Student: Which surface of the target does this nanobody cover?

Tutor: The target is an Activator of Hsp90 ATPase homologue 1/2-like C-terminal domain-containing protein from Micrococcales. The binder lies across helices, neighbouring loops and a bit of strand. All structures and outcomes here are computational estimates, with nothing measured.

Student: Here is the target sequence: MTMDGTSTNDPATRGIAPDGRTAGTVLGALRLDGSASVTFRRGYPTDPADLWDAVTKPGRLARWLGPVYGDLVPGGRFELRMGADDSASDQNATGVVQSCDPPRSFAVEWCFPGERPSEVEVRVEPAPASDVGERAVLVLVHTRLETAQAVGYGAGWHTSLDQLADHLAGIAIRDWDARFTELIPAYRAAAAPD

And the starting nanobody: EVQLVESGGGLVQPGGSLRLSCVGSGRDVGKYSAGWYRQAPGQEPEFLARISPSGSTSYADSVKGRFTISRDLAKSTVYLQMDYLKPEDTAVYYCNARDPWSADAAWGQGTQVTVSS

Computed backbone of the complex, before any changes:
Amino acid sequence: MTMDGTSTNDPATRGIAPDGRTAGTVLGALRLDGSASVTFRRGYPTDPADLWDAVTKPGRLARWLGPVYGDLVPGGRFELRMGADDSASDQNATGVVQSCDPPRSFAVEWCFPGERPSEVEVRVEPAPASDVGERAVLVLVHTRLETAQAVGYGAGWHTSLDQLADHLAGIAIRDWDARFTELIPAYRAAAAPD
Amino acid sequence: EVQLVESGGGLVQPGGSLRLSCVGSGRDVGKYSAGWYRQAPGQEPEFLARISPSGSTSYADSVKGRFTISRDLAKSTVYLQMDYLKPEDTAVYYCNARDPWSADAAWGQGTQVTVSS
């Protein structure tokens, strides 16, 4: 039984400035060529230093993404807990920090249970002068995915980056599961062969 | 391999209550994101409620205040308590469970709820 999970209650459009958040409606770019990658480029209404802090400090990450543990320096290992806050959970992403160039970028190996290792790179850049209200840009690239993973990681990062916007705006974090489910059809369409 | 089984459906009069259960085999369904949906014949599926791995809940406006999602981790079970049932709640009710990064969810086969005098 395949169900569309679509709901008439869309927290992403009701509790947030819905027409002013173009990043929240633009899908990440999927590349499917034997393997897969997902790329996001998102502007946020905050300074580059604050955005860097939001995506690197465990106390900030815990507010919008999930609890993060470990040694967050090149060569160190991290653990991001997406489910229960428990080291034994089977919903923990783990991996090695491959590089970190504060305040601009980092890259990590990404290991989620049942998956082959992949790579996530995050960059923070000042926003172009022509962007109204947006002072920083986040670029997130998740590479070395299997093609079957593109839809889930596309919708998943899309949801997480919407939650980052909620966090930076100082408003209630939208429900992850509802937004993720809402986005799946769009990412399935984006991944479909012509 | 996760298989989900819904139970607790049946015939109930308007204003009555039912409690649906969703039990997973193989993996602990209570530790995943789990949701309840319904579909009446000829209608599109409708989201009702979801409980996250951390225990946060969300509800569709159409059922907020009447339906409550909950879980019992010891029994690997997710529940939907449905109160003040109306004839328009008549549908087949499904649960699902999914990992955070998986586009595919495990679904049950559904349980019929009929609200009629």

Numbering is sequential along each chain, without an antibody scheme. Each variant is compared with the best design so far, the reference. What about Ile51 to Pro in the binder's CDR2? The isoleucine only grazes the target's Asp177.

Tutor: It scores below the reference, and no reliable bound arrangement emerges. Proline restricts the backbone and lacks an amide hydrogen, so it may disturb the structure supporting CDR2. Ile51 stays.

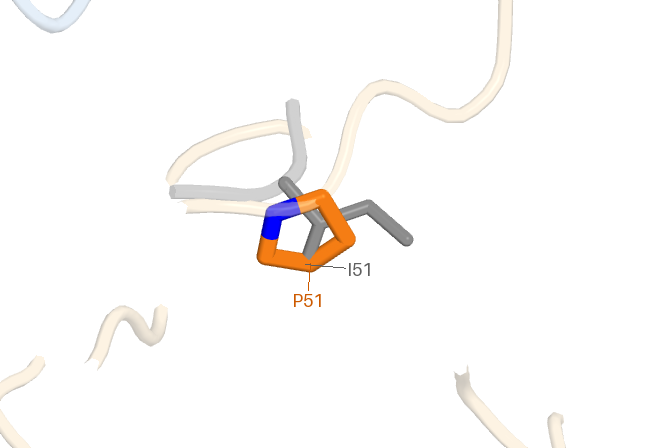
Ile51 to Pro is laid onto the earlier pose, with the old side chain gray and the new one orange; target residues, blue in close-ups, are too distant to appear. The close-ups each come from a single predicted structure, whose polar contacts are dashed; the text follows the consensus of the predictions, so the two can differ.

Student: And Pro100 to Arg in CDR3? The proline rests against the target's Met82, Gln91, Phe112 and Trp176.

Tutor: That is a predicted gain and becomes the reference. Arg100 still lies against Met82 and Trp176, hydrogen-bonds to the Met82 backbone and uses its own backbone to bond with Gln91. The pose shifts, and the binder's Lys31 trades its Gln91 bond for a salt bridge with the target's Asp86. The new polar contacts probably help, though the shift may contribute too.

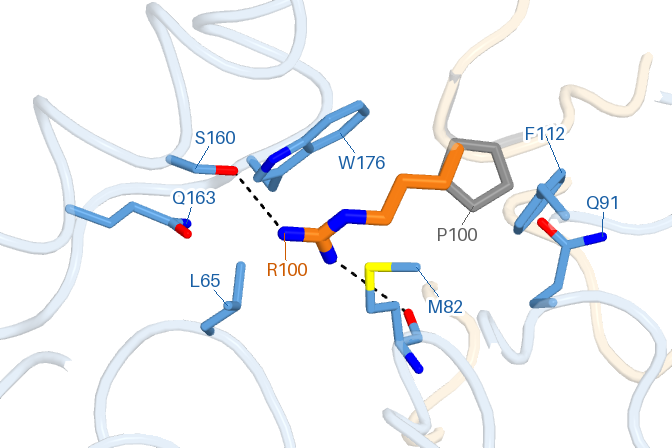
Pro100 to Arg is shown with target residues including Met82, Gln91, Phe112 and Trp176.

Student: Lys31 in CDR1 now has that salt bridge and touches the target's Ser89. What does Lys31 to Tyr do?

Tutor: It scores above the reference and is carried forward. Tyr31 hydrogen-bonds to Asp86 and spreads over Ala84, Asp86, Ala88 and Ser89, so a broad ring with a polar tip seems to suit this target loop. Elsewhere, the binder's Arg98 gains a salt bridge with Asp177 and its Asp99 meets Phe112, while its Tyr32 loses hold of Asp90.

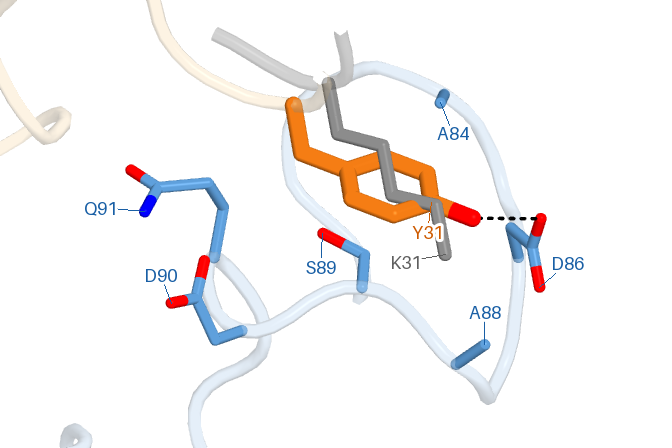
Lys31 to Tyr is shown beside the target's Ala84, Asp86, Ala88 and Ser89.

Student: What if Tyr31, lying along that loop and bonded to Asp86, goes to Asn?

Tutor: The result is a predicted loss, so tyrosine stays. Asn31 merely brushes the loop, with no bond to Asp86, and the binder's Asp99 leaves Phe112. Asparagine may be too short to stand in for the ring.

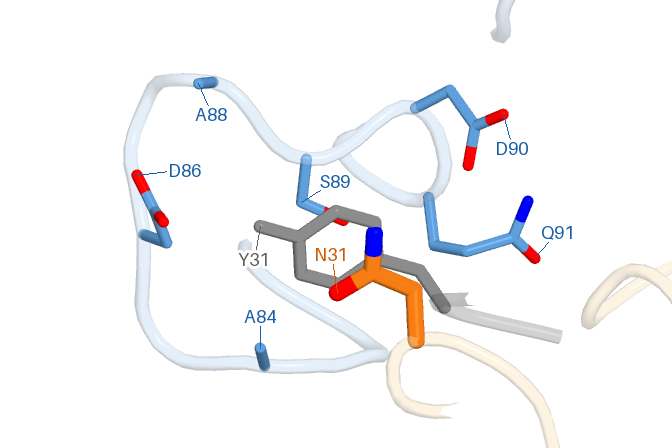
Tyr31 to Asn is shown with the target's Ala84, Asp86, Ser89 and Gln91.

Student: Ser54 in CDR2 just skims the target's Gly83. How does Ser54 to Asp fare?

Tutor: It scores about level and is not adopted. Asp54 stays at the margin, near Gly83 and Ala84, where its charge finds no partner. The binder's Ser52 gains a hydrogen bond to Asp177, without evident benefit.

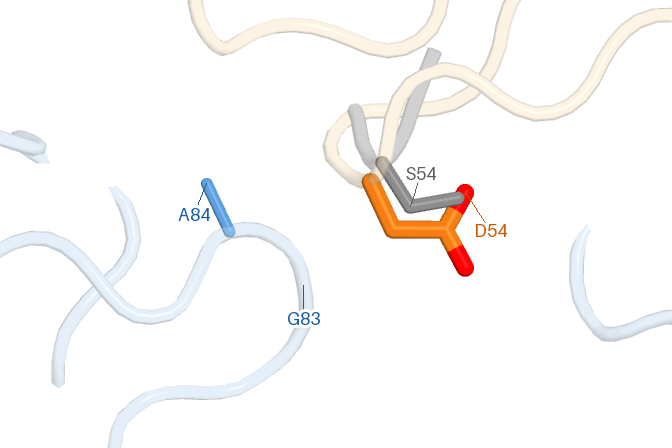
Ser54 to Asp is shown near the target's Gly83 and Ala84.

Student: Ser33 in CDR1 hydrogen-bonds to the target's Asp177. What about Ser33 to Tyr?

Tutor: There is no clear change, and serine remains. The ring gives up that bond but leans on Trp176 and Asp177. The binder's Arg50 also forms a salt bridge with Asp177, and its Arg100 bonds to Ser160. These additions may simply offset the lost bond.

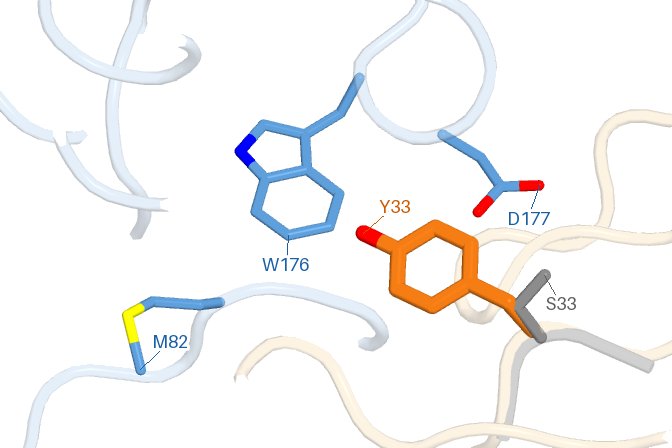
Ser33 to Tyr is shown with the target's Met82, Trp176 and Asp177.

Student: And Tyr32 to Met? That CDR1 tyrosine sits against the target's Gln91.

Tutor: The variant scores above the reference and replaces it. Met32 itself hardly reaches Gln91, but the binder's Pro53 gains a backbone-to-backbone hydrogen bond with Ala84, and its Ser54 settles against Gly83. Removing the ring may let CDR2 sit closer to the target loop.

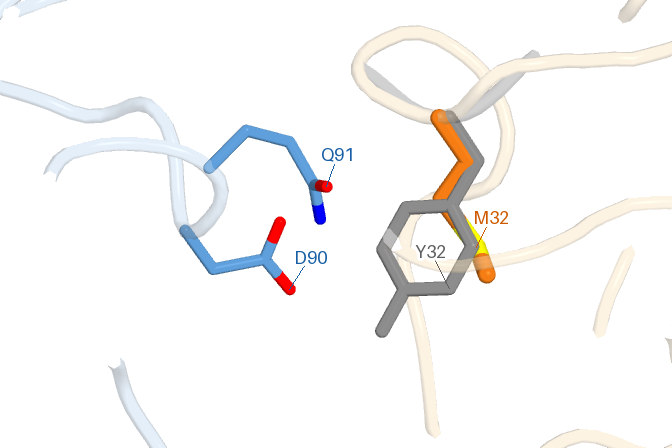
Tyr32 to Met is shown beside the target's Asp90 and Gln91.

Student: Trp101 in CDR3 nestles among the target's Met82, Trp110, Phe112, Tyr153, Gly156 and Trp157. What happens with Trp101 to Phe?

Tutor: The prediction is essentially unchanged, and tryptophan stays. Phe101 keeps Met82, Trp110, Tyr153 and Gly156 but loses Phe112 and Trp157. The smaller aromatic ring apparently fills enough of this hydrophobic pocket.

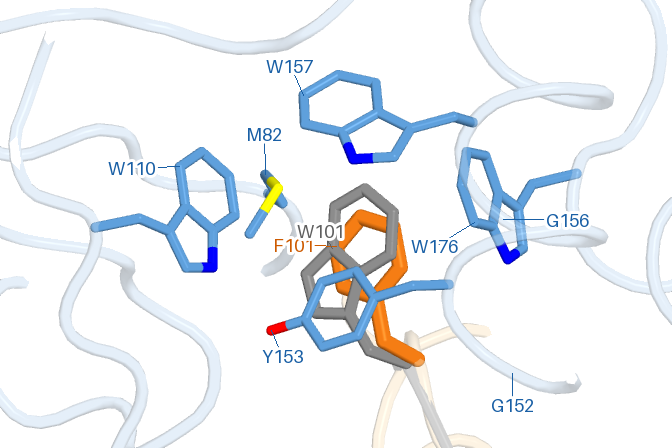
Trp101 to Phe is shown among target residues including Met82, Trp110, Tyr153 and Trp157.

Student: With Met32 in place, Tyr31 covers the target's Ala84, Asp86 and Ser89 and still bonds to Asp86. What about Tyr31 to Lys?

Tutor: It scores on a par with the reference, which keeps tyrosine. Lys31 makes only glancing contact with Ala88, Asp90 and Gln91, so the contacts don't explain the tie. Tyrosine's earlier advantage over lysine may depend on its neighbours, since position 32 has changed in between.

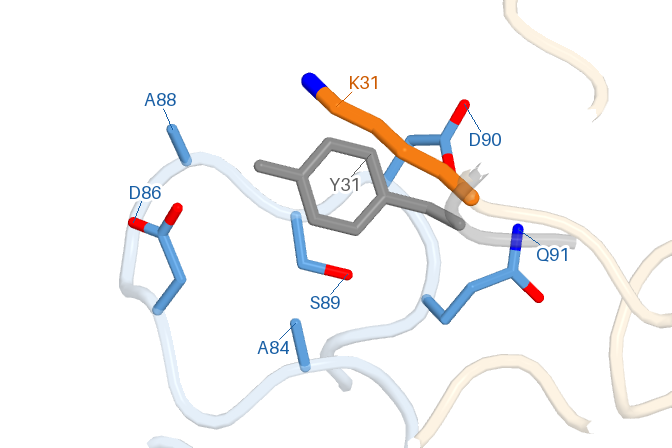
Tyr31 to Lys is shown with the target's Asp86, Ala88, Asp90 and Gln91.

Student: Ala103 in CDR3 touches the target's Val151, and its backbone hydrogen-bonds to Arg188. How about Ala103 to Pro?

Tutor: Neither a gain nor a loss is predicted, so alanine remains. Pro103 fits against Val151, Gly152 and Ile184, but the Arg188 bond goes, as does the contact between the binder's Asp99 and Phe112. Extra nonpolar contact plausibly makes up the difference.

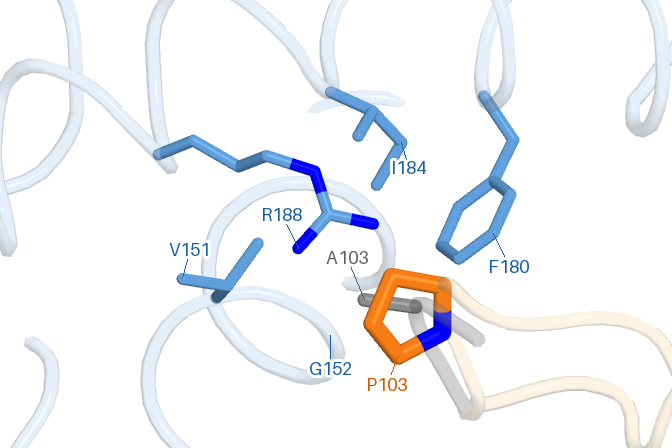
Ala103 to Pro is shown with the target's Val151, Gly152, Ile184 and Arg188.

Student: Ser54 now lies against the target's Gly83. What does Ser54 to Asn do?

Tutor: It scores much the same and is set aside. Asn54 keeps the Gly83 contact, and the binder's Ser52 bonds to Asp177, as it does with aspartate at 54. This position seems indifferent among these small polar residues.

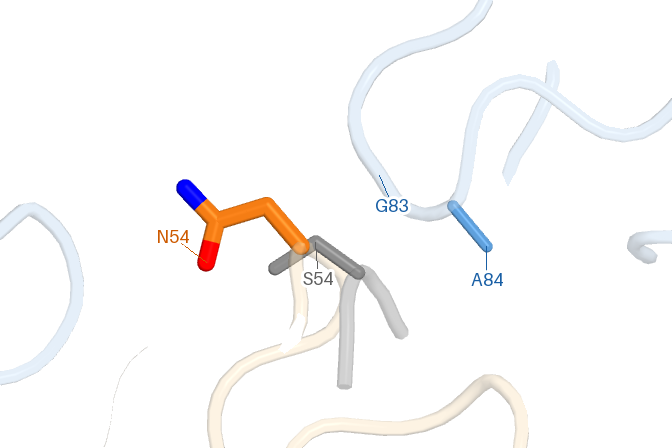
Ser54 to Asn is shown next to the target's Gly83 and Ala84.

Student: And Asp28 to Asn in CDR1, where the aspartate has no consistent contact with the target?

Tutor: That swap brings a predicted gain and joins the reference. Asn28 has no lasting contact either, so direct interactions don't account for it. Removing a negative charge might ease repulsion from the target loop carrying Asp86 and Asp90, or alter the shape of CDR1.

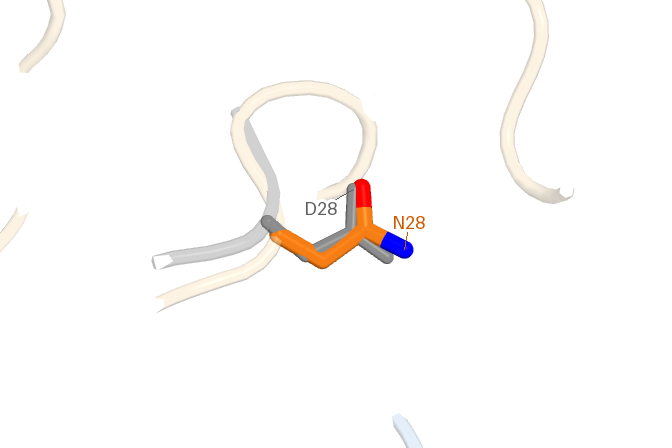
Asp28 to Asn is shown with no target residue near enough to draw.

Student: Ala103 still has its Val151 contact and its backbone bond to the target's Arg188. What about Ala103 to Phe?

Tutor: This scores below the reference, so alanine is kept. Phe103 lies against Ile184 and Arg188, but both of alanine's interactions disappear, along with the salt bridge from the binder's Asp104 to Arg188. Since compact proline is tolerated, the ring's bulk probably displaces this stretch of CDR3.

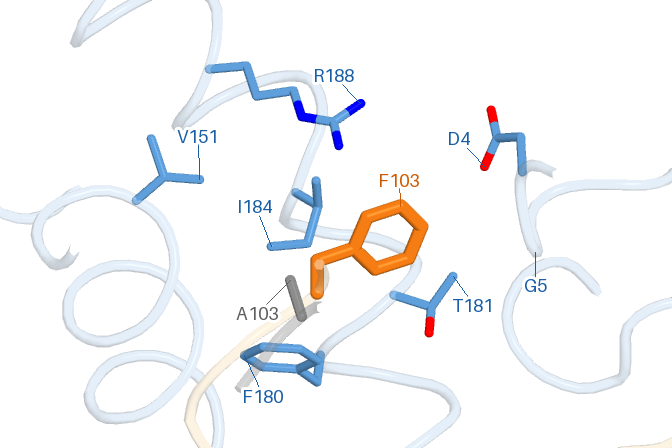
Ala103 to Phe is shown with target residues including Val151, Ile184 and Arg188.

Student: What about Tyr31 to Val? The tyrosine spans the target's Ala84, Asp86, Ala88 and Ser89, bonding to Asp86.

Tutor: The predicted loss is large, and Tyr31 stays. Val31 only skims Asp90 and Gln91. The binder's Asp99 loses Phe112, though its Arg98 gains a bond to Thr181. Both short residues tried at 31 fall behind while lysine can keep pace, so length may matter, and valine also lacks a polar group for this acidic loop.

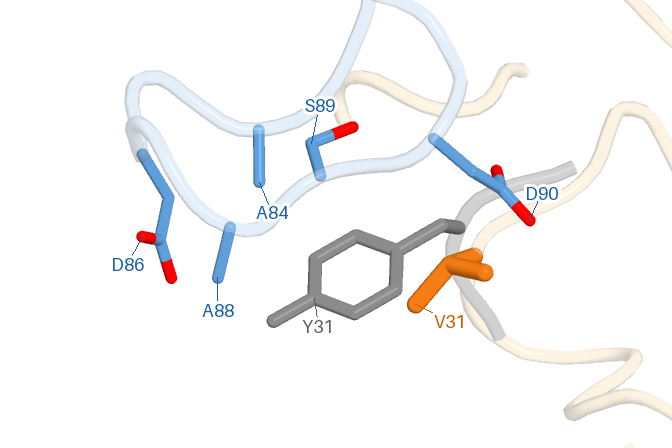
Tyr31 to Val is shown with the target's Ala84, Asp86, Ser89 and Asp90.

Student: Ser58 in CDR2 has a faint contact with the target's Asp175. How does Ser58 to Gly compare?

Tutor: It scores about even and is not kept. Gly58 has no regular target contact. The binder's Arg50 gains a salt bridge with Asp175 and touches Ala178, and its Pro53 meets Gly83, with no net benefit. The serine side chain seems to contribute little.

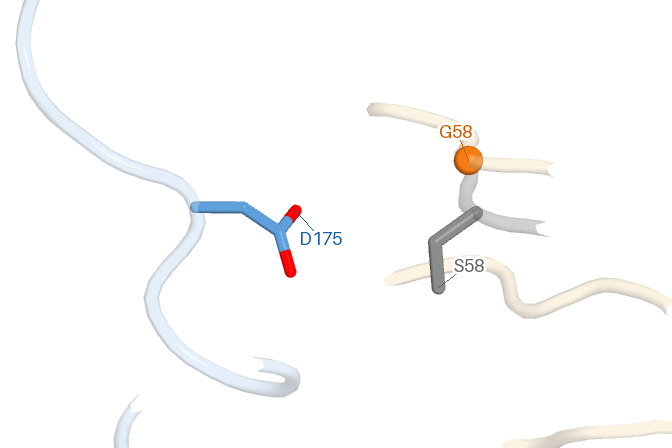
Ser58 to Gly is shown near the target's Asp175.

Student: Which design is best overall?

Tutor: The one combining Pro100 to Arg, Lys31 to Tyr, Tyr32 to Met and Asp28 to Asn. It scores far above the start, with a confidently predicted interface.

Its sequence is: EVQLVESGGGLVQPGGSLRLSCVGSGRNVGYMSAGWYRQAPGQEPEFLARISPSGSTSYADSVKGRFTISRDLAKSTVYLQMDYLKPEDTAVYYCNARDRWSADAAWGQGTQVTVSS

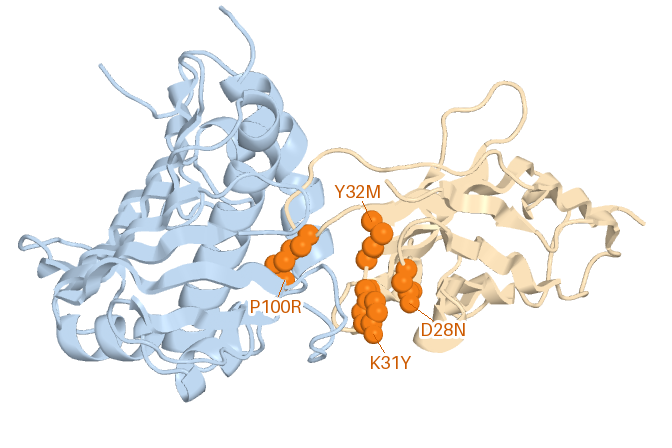
The whole final complex shows the target in pale blue, the binder in pale orange and the side chains changed from the start as orange spheres.

Student: So what does this target want from a binder?

Tutor: In CDR3, the predictions favor arginine at 100, reaching the target's Met82 backbone, and an aromatic at 101, tryptophan or phenylalanine, in the pocket by Trp110 and Tyr153. They favor a compact residue at 103, with the binder's Asp104 paired to Arg188. The binder's Arg27 and Arg98 form salt bridges with Asp90 and Asp177, though no swap tests them.

In CDR1, they favor tyrosine at 31 along the Asp86 loop, with lysine comparable once Met32 is present, methionine over tyrosine at 32, and asparagine over aspartate at 28. Binder positions 33, 54 and 58 tolerate the swaps tried. The predictions argue against proline at 51, a bulky ring at 103 and short side chains at 31, especially valine.